Researcher: The target is a bacterial toxin: MNIVFDELKNRKLKKERNVTFEMVIEKMAKGEILLDFEHPNKEKYPNQRIMVIELNGYPCCVPYIQTNDEIVLKTIFPDRRFKKLLKKGDKP
The starting nanobody, numbered sequentially like the target, is: QVQLVESGGGLVQAGGSLRLSCAASGYTSRINSMGWFRQAPGKEREGVAAMLLIFDKALYADSVKGRFTISRDKGKNTVYLQMDSLKPEDTATYYCAAGTSFSRFKNYDHWGQGTQVTVSS

Predicted starting complex, target first:
Amino acid sequence: MNIVFDELKNRKLKKERNVTFEMVIEKMAKGEILLDFEHPNKEKYPNQRIMVIELNGYPCCVPYIQTNDEIVLKTIFPDRRFKKLLKKGDKP
Amino acid sequence: QVQLVESGGGLVQAGGSLRLSCAASGYTSRINSMGWFRQAPGKEREGVAAMLLIFDKALYADSVKGRFTISRDKGKNTVYLQMDSLKPEDTATYYCAAGTSFSRFKNYDHWGQGTQVTVSS
């Protein structure tokens, strides 16, 4: 199984948001995923899921599709709704 | 549904070894991690070792590093835990777990029935 992404999108993400899909893959390989859930808009994004990860100290959403053969990373966007998850061990 | 079947537990003297195995069956296409947890009486369940399947990456709790080795059969959803240099403190019920996320020792959706490991002095 391979992890793939659009190279042009990756370059744009680096230039505009200072994040890359390689950073996402590094977090995945370390098991540092905060949440993983189905995309709430199933009509527009069927079979799409979202990972939430910390990048550059901030929570980011990473929409993706998983088939039997591939994981396709779609984009990376910051999302302030997940800021509480950045606390190690989820403070009580 | 996913079914997890553990085997390999038992009674062993301190310093000995055991090898646990866990086979996953059913709808396994979304399993991205498999691992081992343990729980001793009166204690909280803790993560022991995990395999991130797409990366073939092993992760360990500090208390077992250098003594335990997690491995898998290539192309199968079967993982093994080789436990060497066992200590009485390793006595616990060991559970196989599988998850659909890539989280380290968190967000495991499927659990086995558990297998007892008892290490006597």

Modeller: All structures and binding effects here are computed predictions, and none is an experimental measurement.

Researcher: The first candidate is L52→R/T100→R/S101→V. The binder's L52, in CDR2, rests against target A29, while T100 and S101, in CDR3, graze target D36. What happens?

Modeller: The predicted effect is negative, so the starting design remains the template. No reliable pose emerges. Arginine may fit poorly where leucine meets a small nonpolar residue, but the changes cannot be judged separately.

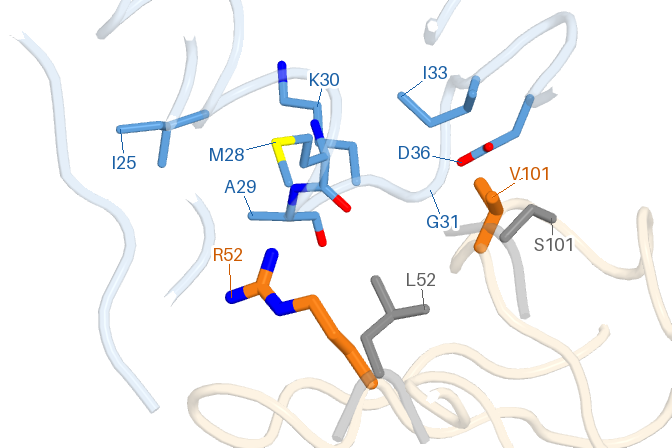
L52→R and S101→V, overlaid on the earlier pose near target A29 and D36, with old side chains gray, new ones orange and target residues blue. These views use one predicted model apiece and draw its polar contacts as dashes; the text follows the consensus of the predictions, so the two can differ.

Researcher: What about K57→W, in CDR2, where the lysine only brushes target A29?

Modeller: It is predicted to impair binding. The complex becomes uncertain, so contacts offer no explanation, though a bulky ring may be hard to accommodate beside the target's helix.

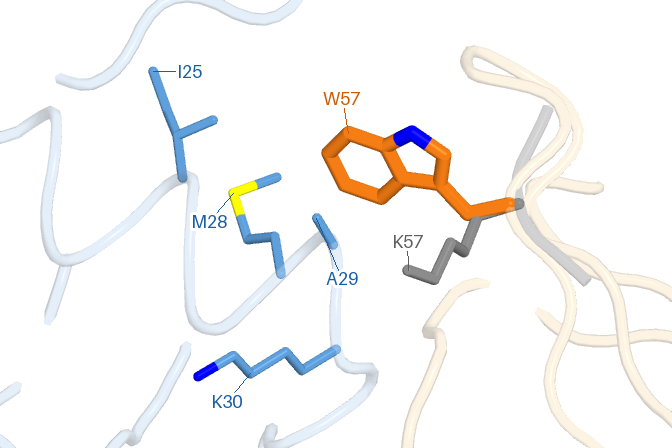
K57→W, overlaid on the earlier pose near target A29 and K30.

Researcher: Next is I54→V/K106→R. In CDR2, I54 lies against target M1, I3 and I71; in CDR3, K106 has no lasting partner.

Modeller: This pair is predicted to improve binding and becomes the template. V54 keeps M1 and I71, R106 hydrogen-bonds to the backbone of target G89, and binder L52 gains target G31. Arginine's reach may help, though the smaller valine could contribute too.

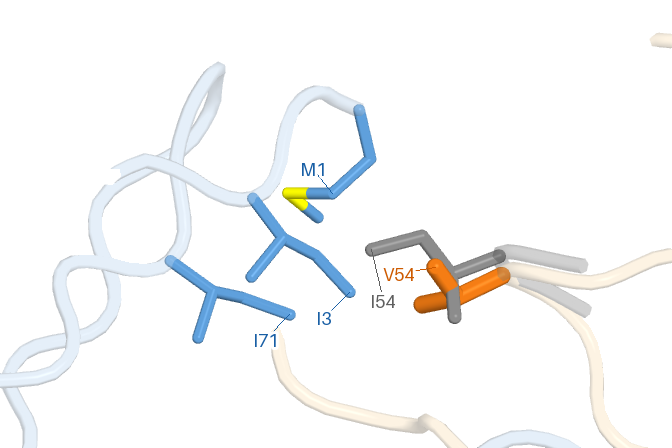
I54→V beside target M1, I3 and I71.

Researcher: And F55→Y/R106→L? F55, in CDR2, sits against target I3, M28 and A29, and R106 has that bond to G89.

Modeller: The predicted effect is strongly negative, with no dependable pose. Tyrosine brings a hydroxyl to a greasy patch, and leucine cannot make arginine's side-chain bond. Either could be responsible.

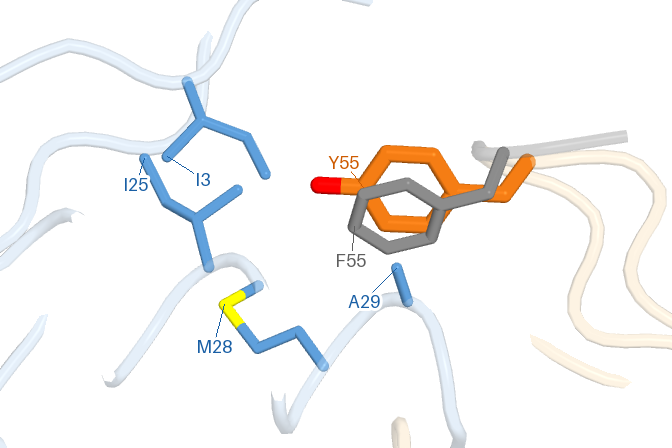
F55→Y beside target I3, I25, M28 and A29.

Researcher: How does F102→Y/S103→N fare? In CDR3, F102 nestles against target M28, Y64 and I71, while S103 skims target G31 and I33.

Modeller: It is predicted to impair binding severely, and the binder cannot be placed with confidence. Both side chains grow, and the added polar groups may find no partners on this largely nonpolar surface.

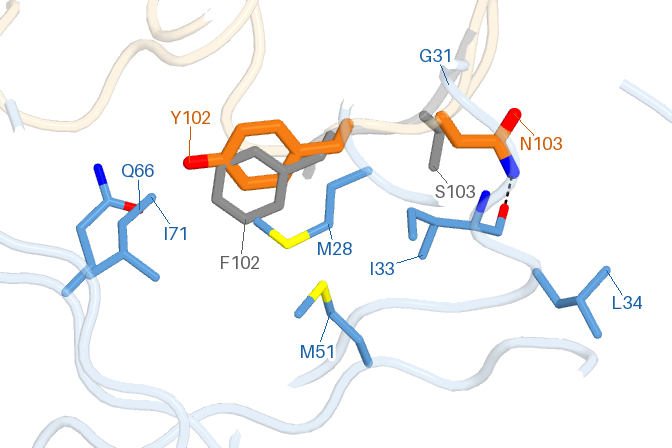
F102→Y and S103→N among target M28, G31, I33 and I71.

Researcher: F55→T/F102→L replaces both phenylalanines, which meet target M28 and its hydrophobic neighbours.

Modeller: Here the predicted effect is large and negative, without a trustworthy pose. Smaller side chains probably leave the patch underfilled, although the pair does not reveal which ring matters more.

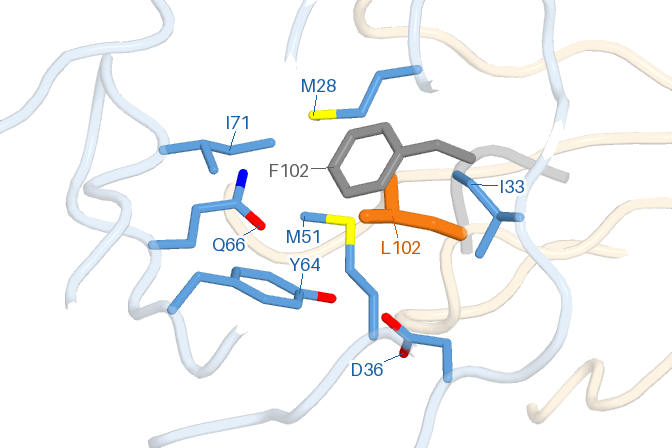
F102→L among target M28, Y64 and I71.

Researcher: What does S103→T do alone, given the serine's faint contact with target G31 and I33?

Modeller: It is predicted to impair binding. Threonine reaches target I33 and L35, and binder S29 hydrogen-bonds to target N68. However, target G31 loses its contact with binder L52 and its backbone bond with binder R104. The extra methyl may nudge CDR3 out of position.

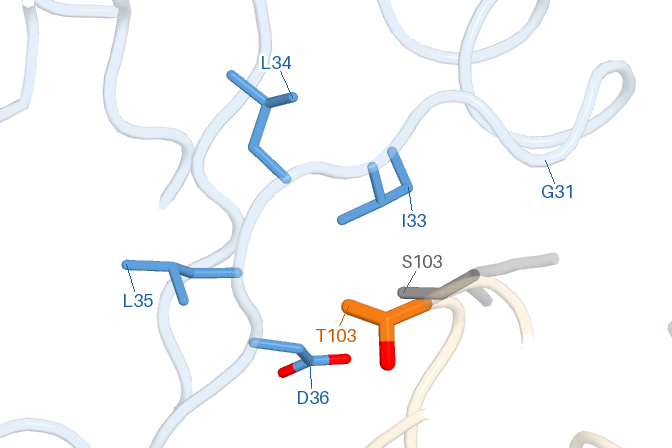
S103→T beside target G31, I33 and L35.

Researcher: Then K57→R/S103→N? The lysine lightly touches target A29, and the serine G31 and I33.

Modeller: The predicted effect is negative, and no convincing pose forms. Arginine preserves the charge but adds bulk. The result also fits limited room at binder position 103, without isolating that cause.

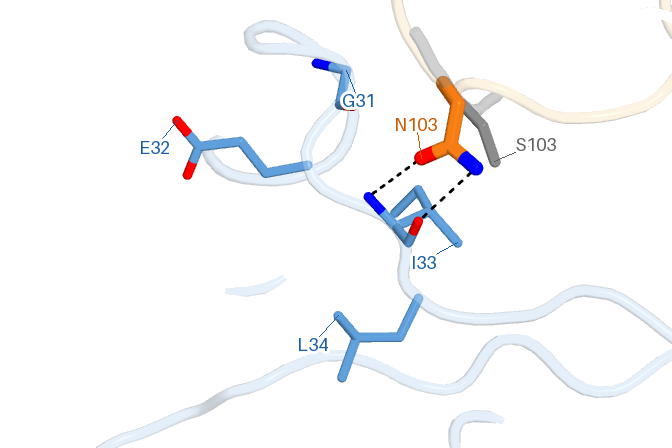
S103→N beside target G31, E32 and I33.

Researcher: T100→Y puts a ring in CDR3, where threonine just grazes target R49 and Y64.

Modeller: It is predicted to improve binding greatly, and it becomes the template. Tyrosine still only grazes those residues, so its own contacts do not explain the gain. Elsewhere, binder K57 and R104 hydrogen-bond to the backbones of target A29 and K30, respectively, and binder R30 settles against target Q66, while binder L52 leaves A29. The ring may help by shaping the loop.

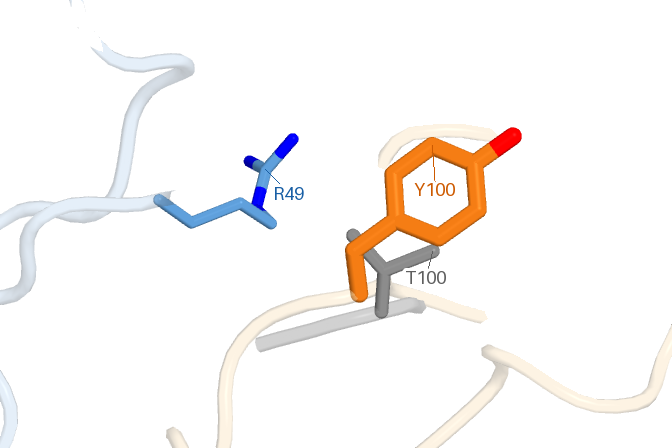
T100→Y near target R49.

Researcher: What about R106→I? In this template the arginine only skirts target I33, L34 and D90.

Modeller: The predicted effect is strongly negative. Isoleucine leans on L34, but the bonds from binder K57 and R104 to the A29 and K30 backbones disappear. A branched, nonpolar residue here may disturb how the binder sits.

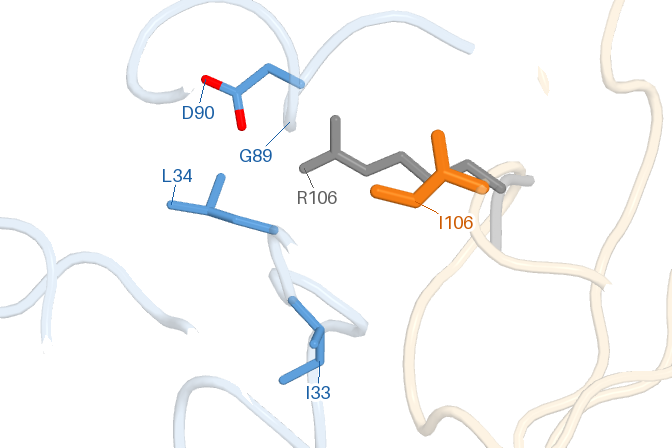
R106→I near target I33, L34 and D90.

Researcher: F55→L keeps a hydrophobic residue against target I3, M28 and A29. Is that enough?

Modeller: It is predicted to impair binding sharply. Leucine retains M28 and A29 but misses I3, and binder K57 loses its bond to A29. The patch seems to need phenylalanine's reach and flat shape.

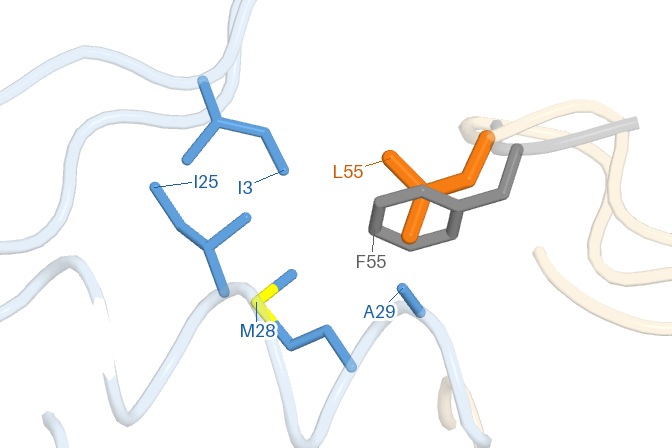
F55→L beside target I3, M28 and A29.

Researcher: Next comes Y100→S/R106→G. Y100 brushes target R49 and Y64, and R106 brushes target I33, L34 and D90.

Modeller: A large negative effect is predicted. Serine makes only glancing contacts, and glycine none that last. Binder F102 gains a backbone bond to target D36, but L52 and R104 no longer press on target G31, and K57 loses its bond to A29. Removing both large side chains may loosen CDR3.

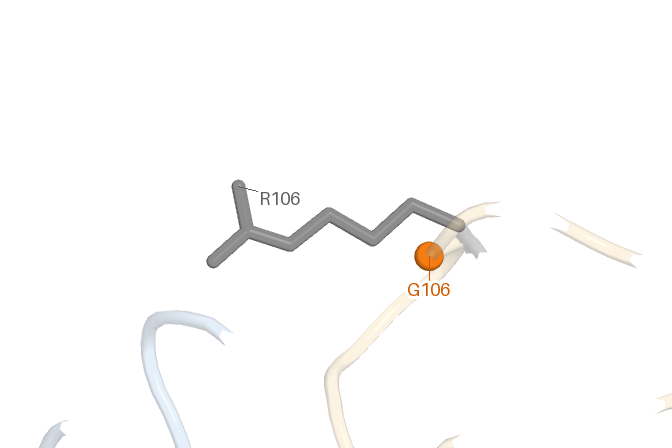
R106→G, with the old binder overlaid on the new pose and no target residue close enough to draw.

Researcher: And R104→W/R106→Q? In CDR3, R104 bonds to the backbones of target K30 and G31, lies against G31 and forms a salt bridge with target E32. R106 has only its light contacts.

Modeller: This is predicted to impair binding heavily. Tryptophan keeps the K30 bond and covers K30 and G31, but the salt bridge and the G31 backbone bond vanish. Glutamine finds no steady partner. Losing those R104 interactions is a plausible cause, though not an isolated one.

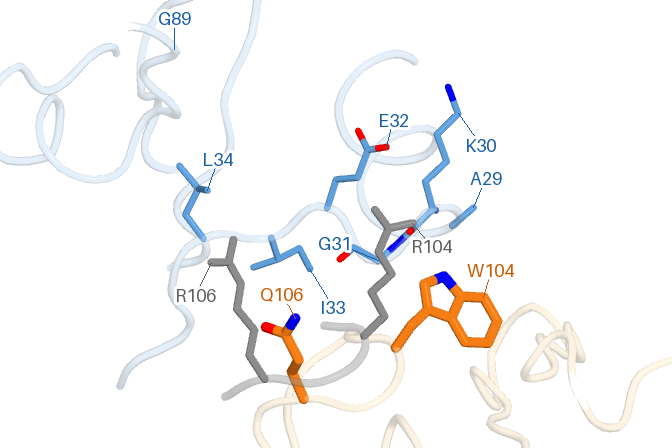
R104→W and R106→Q near target K30, G31, E32 and L34.

Researcher: How about F55→I, at the ring that meets target I3, M28 and A29?

Modeller: The predicted effect is strongly negative, and the pose is unresolved. As with leucine, hydrophobicity alone appears insufficient to replace the ring.

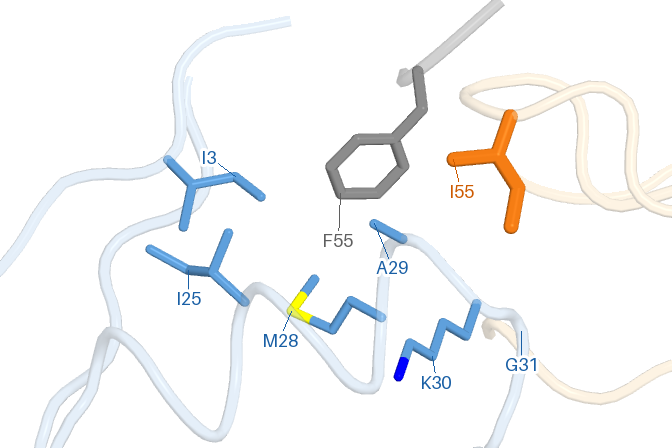
F55→I beside target I3, M28 and A29.

Researcher: R30→Y/L59→Y/N107→I spans all three loops. In CDR1, R30 lies along target Q66 and T67, bonding to the Q66 backbone and to N68. In CDR2, L59 grazes target K30. In CDR3, N107 bonds to the backbone of target I33.

Modeller: Together they are predicted to improve binding, and they form the new template. Y30 rests on Q66 and T67 without arginine's bonds. Y59 lies against K30 and bonds to the A29 backbone, which binder K57 releases. I107 covers I33 and L35, and binder R106 gains a bond to the L34 backbone. Broader packing may outweigh the lost bonds, but the credit is shared.

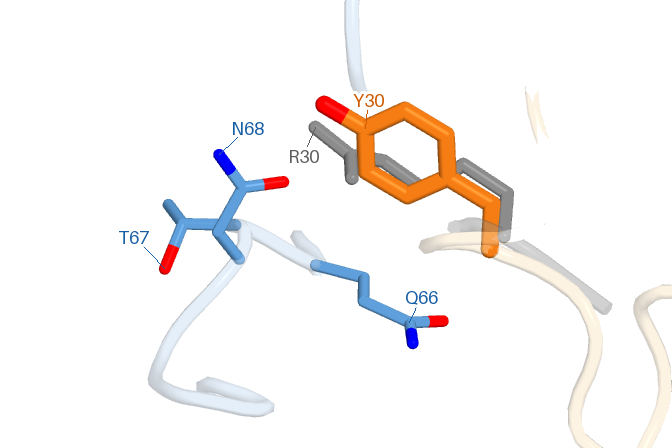
R30→Y beside target Q66, T67 and N68.

Researcher: What if I107→N alone restores the asparagine, where isoleucine covers target I33 and L35?

Modeller: That is predicted to impair binding. The bond to the I33 backbone returns, and binder R106 forms a salt bridge with target D90, but both R106 and S103 lose their hold on I33. This isolates a benefit of isoleucine, probably its cover of the nonpolar side chains.

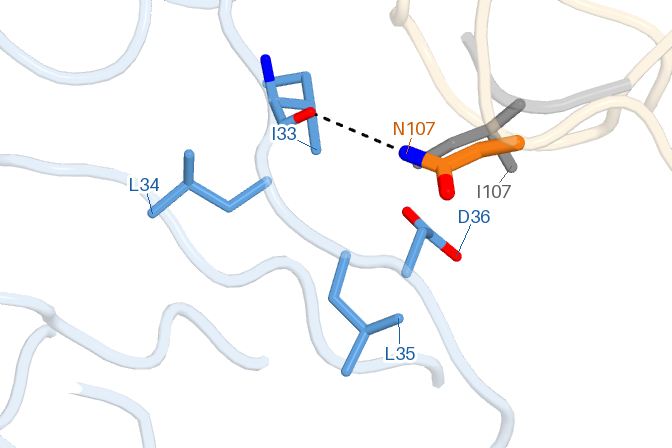
I107→N beside target I33 and L35.

Researcher: And Y30→E/Y59→L? Y30 rests on target Q66 and T67, while Y59 meets target K30 and bonds to the A29 backbone.

Modeller: The predicted effect is large and negative. Glutamate has no stable contact, and leucine shifts to target E26, lacking a hydroxyl for the A29 bond. Binder R104 also loses its bond to K30. The tyrosines may brace the interface from either side.

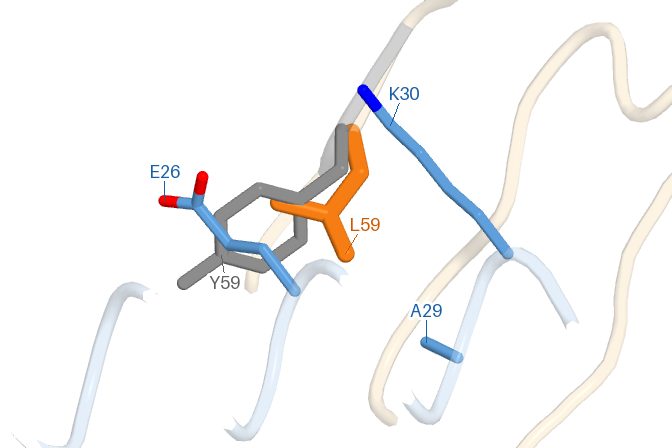
Y59→L near target E26, A29 and K30, with the old binder overlaid on the new pose.

Researcher: What does R106→Q do alone? The arginine now lies against target L34 and bonds to the I33 and L34 backbones.

Modeller: Predicted binding is essentially unchanged, and the template keeps arginine. Glutamine bonds to the backbone of target K91, while binder A61 meets target P92 and binder S101 bonds to target D36. These contacts may compensate, so a positive charge looks dispensable here in this template.

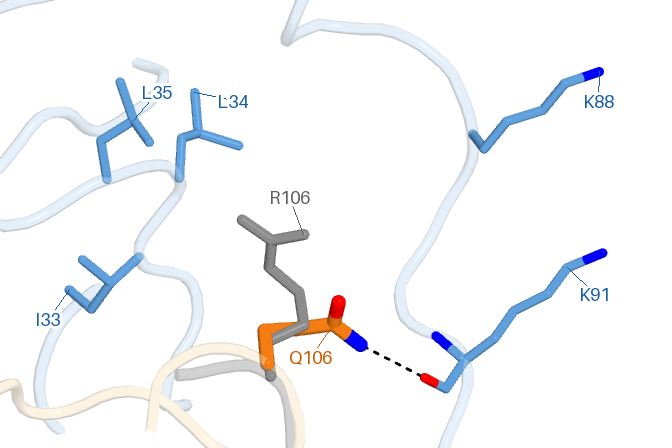
R106→Q near target I33, L34 and K91.

Researcher: Y30→D/Y59→G replaces the tyrosine on target Q66 and T67 and the one on target A29 and K30.

Modeller: It is predicted to impair binding markedly. Aspartate scarcely reaches Q66, glycine holds nothing, and binder R106 loses its bond to target I33. Lost aromatic surface is a likely reason, though the two positions again change together.

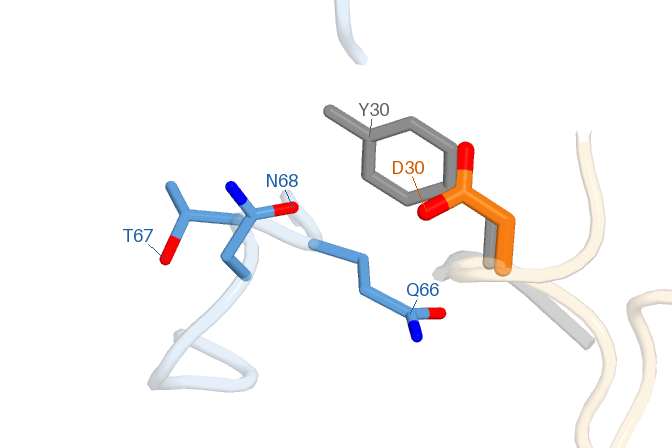
Y30→D beside target Q66, T67 and N68.

Researcher: Which design is best overall?

Modeller: It carries R30→Y/I54→V/L59→Y/T100→Y/K106→R/N107→I. Its modelled interface is confident, and its predicted binding is far better than the starting design's.
Its sequence is: QVQLVESGGGLVQAGGSLRLSCAASGYTSYINSMGWFRQAPGKEREGVAAMLLVFDKAYYADSVKGRFTISRDKGKNTVYLQMDSLKPEDTATYYCAAGYSFSRFRIYDHWGQGTQVTVSS

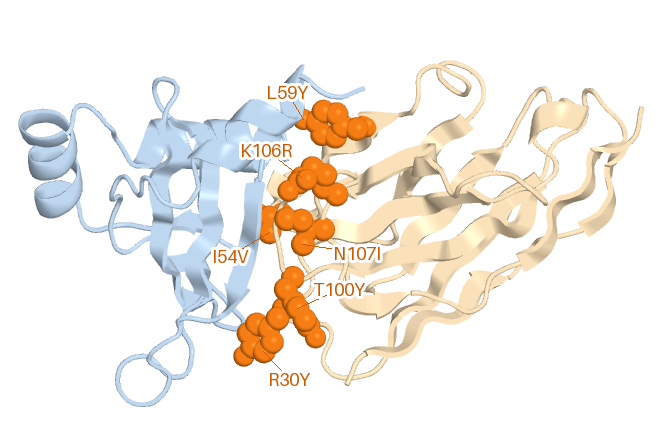
The whole final complex, with the target pale blue, the binder pale orange and side chains that differ from the start as orange spheres.

Researcher: What does this target want from a binder?

Modeller: The predictions favor a hydrophobic core, with binder F55 and F102 around target M28, supported by L52 and V54, and with I107 over target I33 and L35. The evidence for phenylalanine is firmest at 55, since 102 never changes alone.

Around that core, they favor Y30 against target Q66 and T67, and hydrogen bonds from binder N32 to Q66 and from Y59, R104 and R106 to the target backbone between A29 and L34. Tyrosine is strongly preferred to threonine at binder position 100, despite little direct contact. Position 103 does best with small serine, and 106 with a long polar side chain, arginine or glutamine.

They disfavor aliphatic replacements for F55, tryptophan at 57, isoleucine at 106 and giving up both Y30 and Y59. Above all, they caution against gaining a local contact at the expense of the binder's bonds to the target backbone from A29 to G31.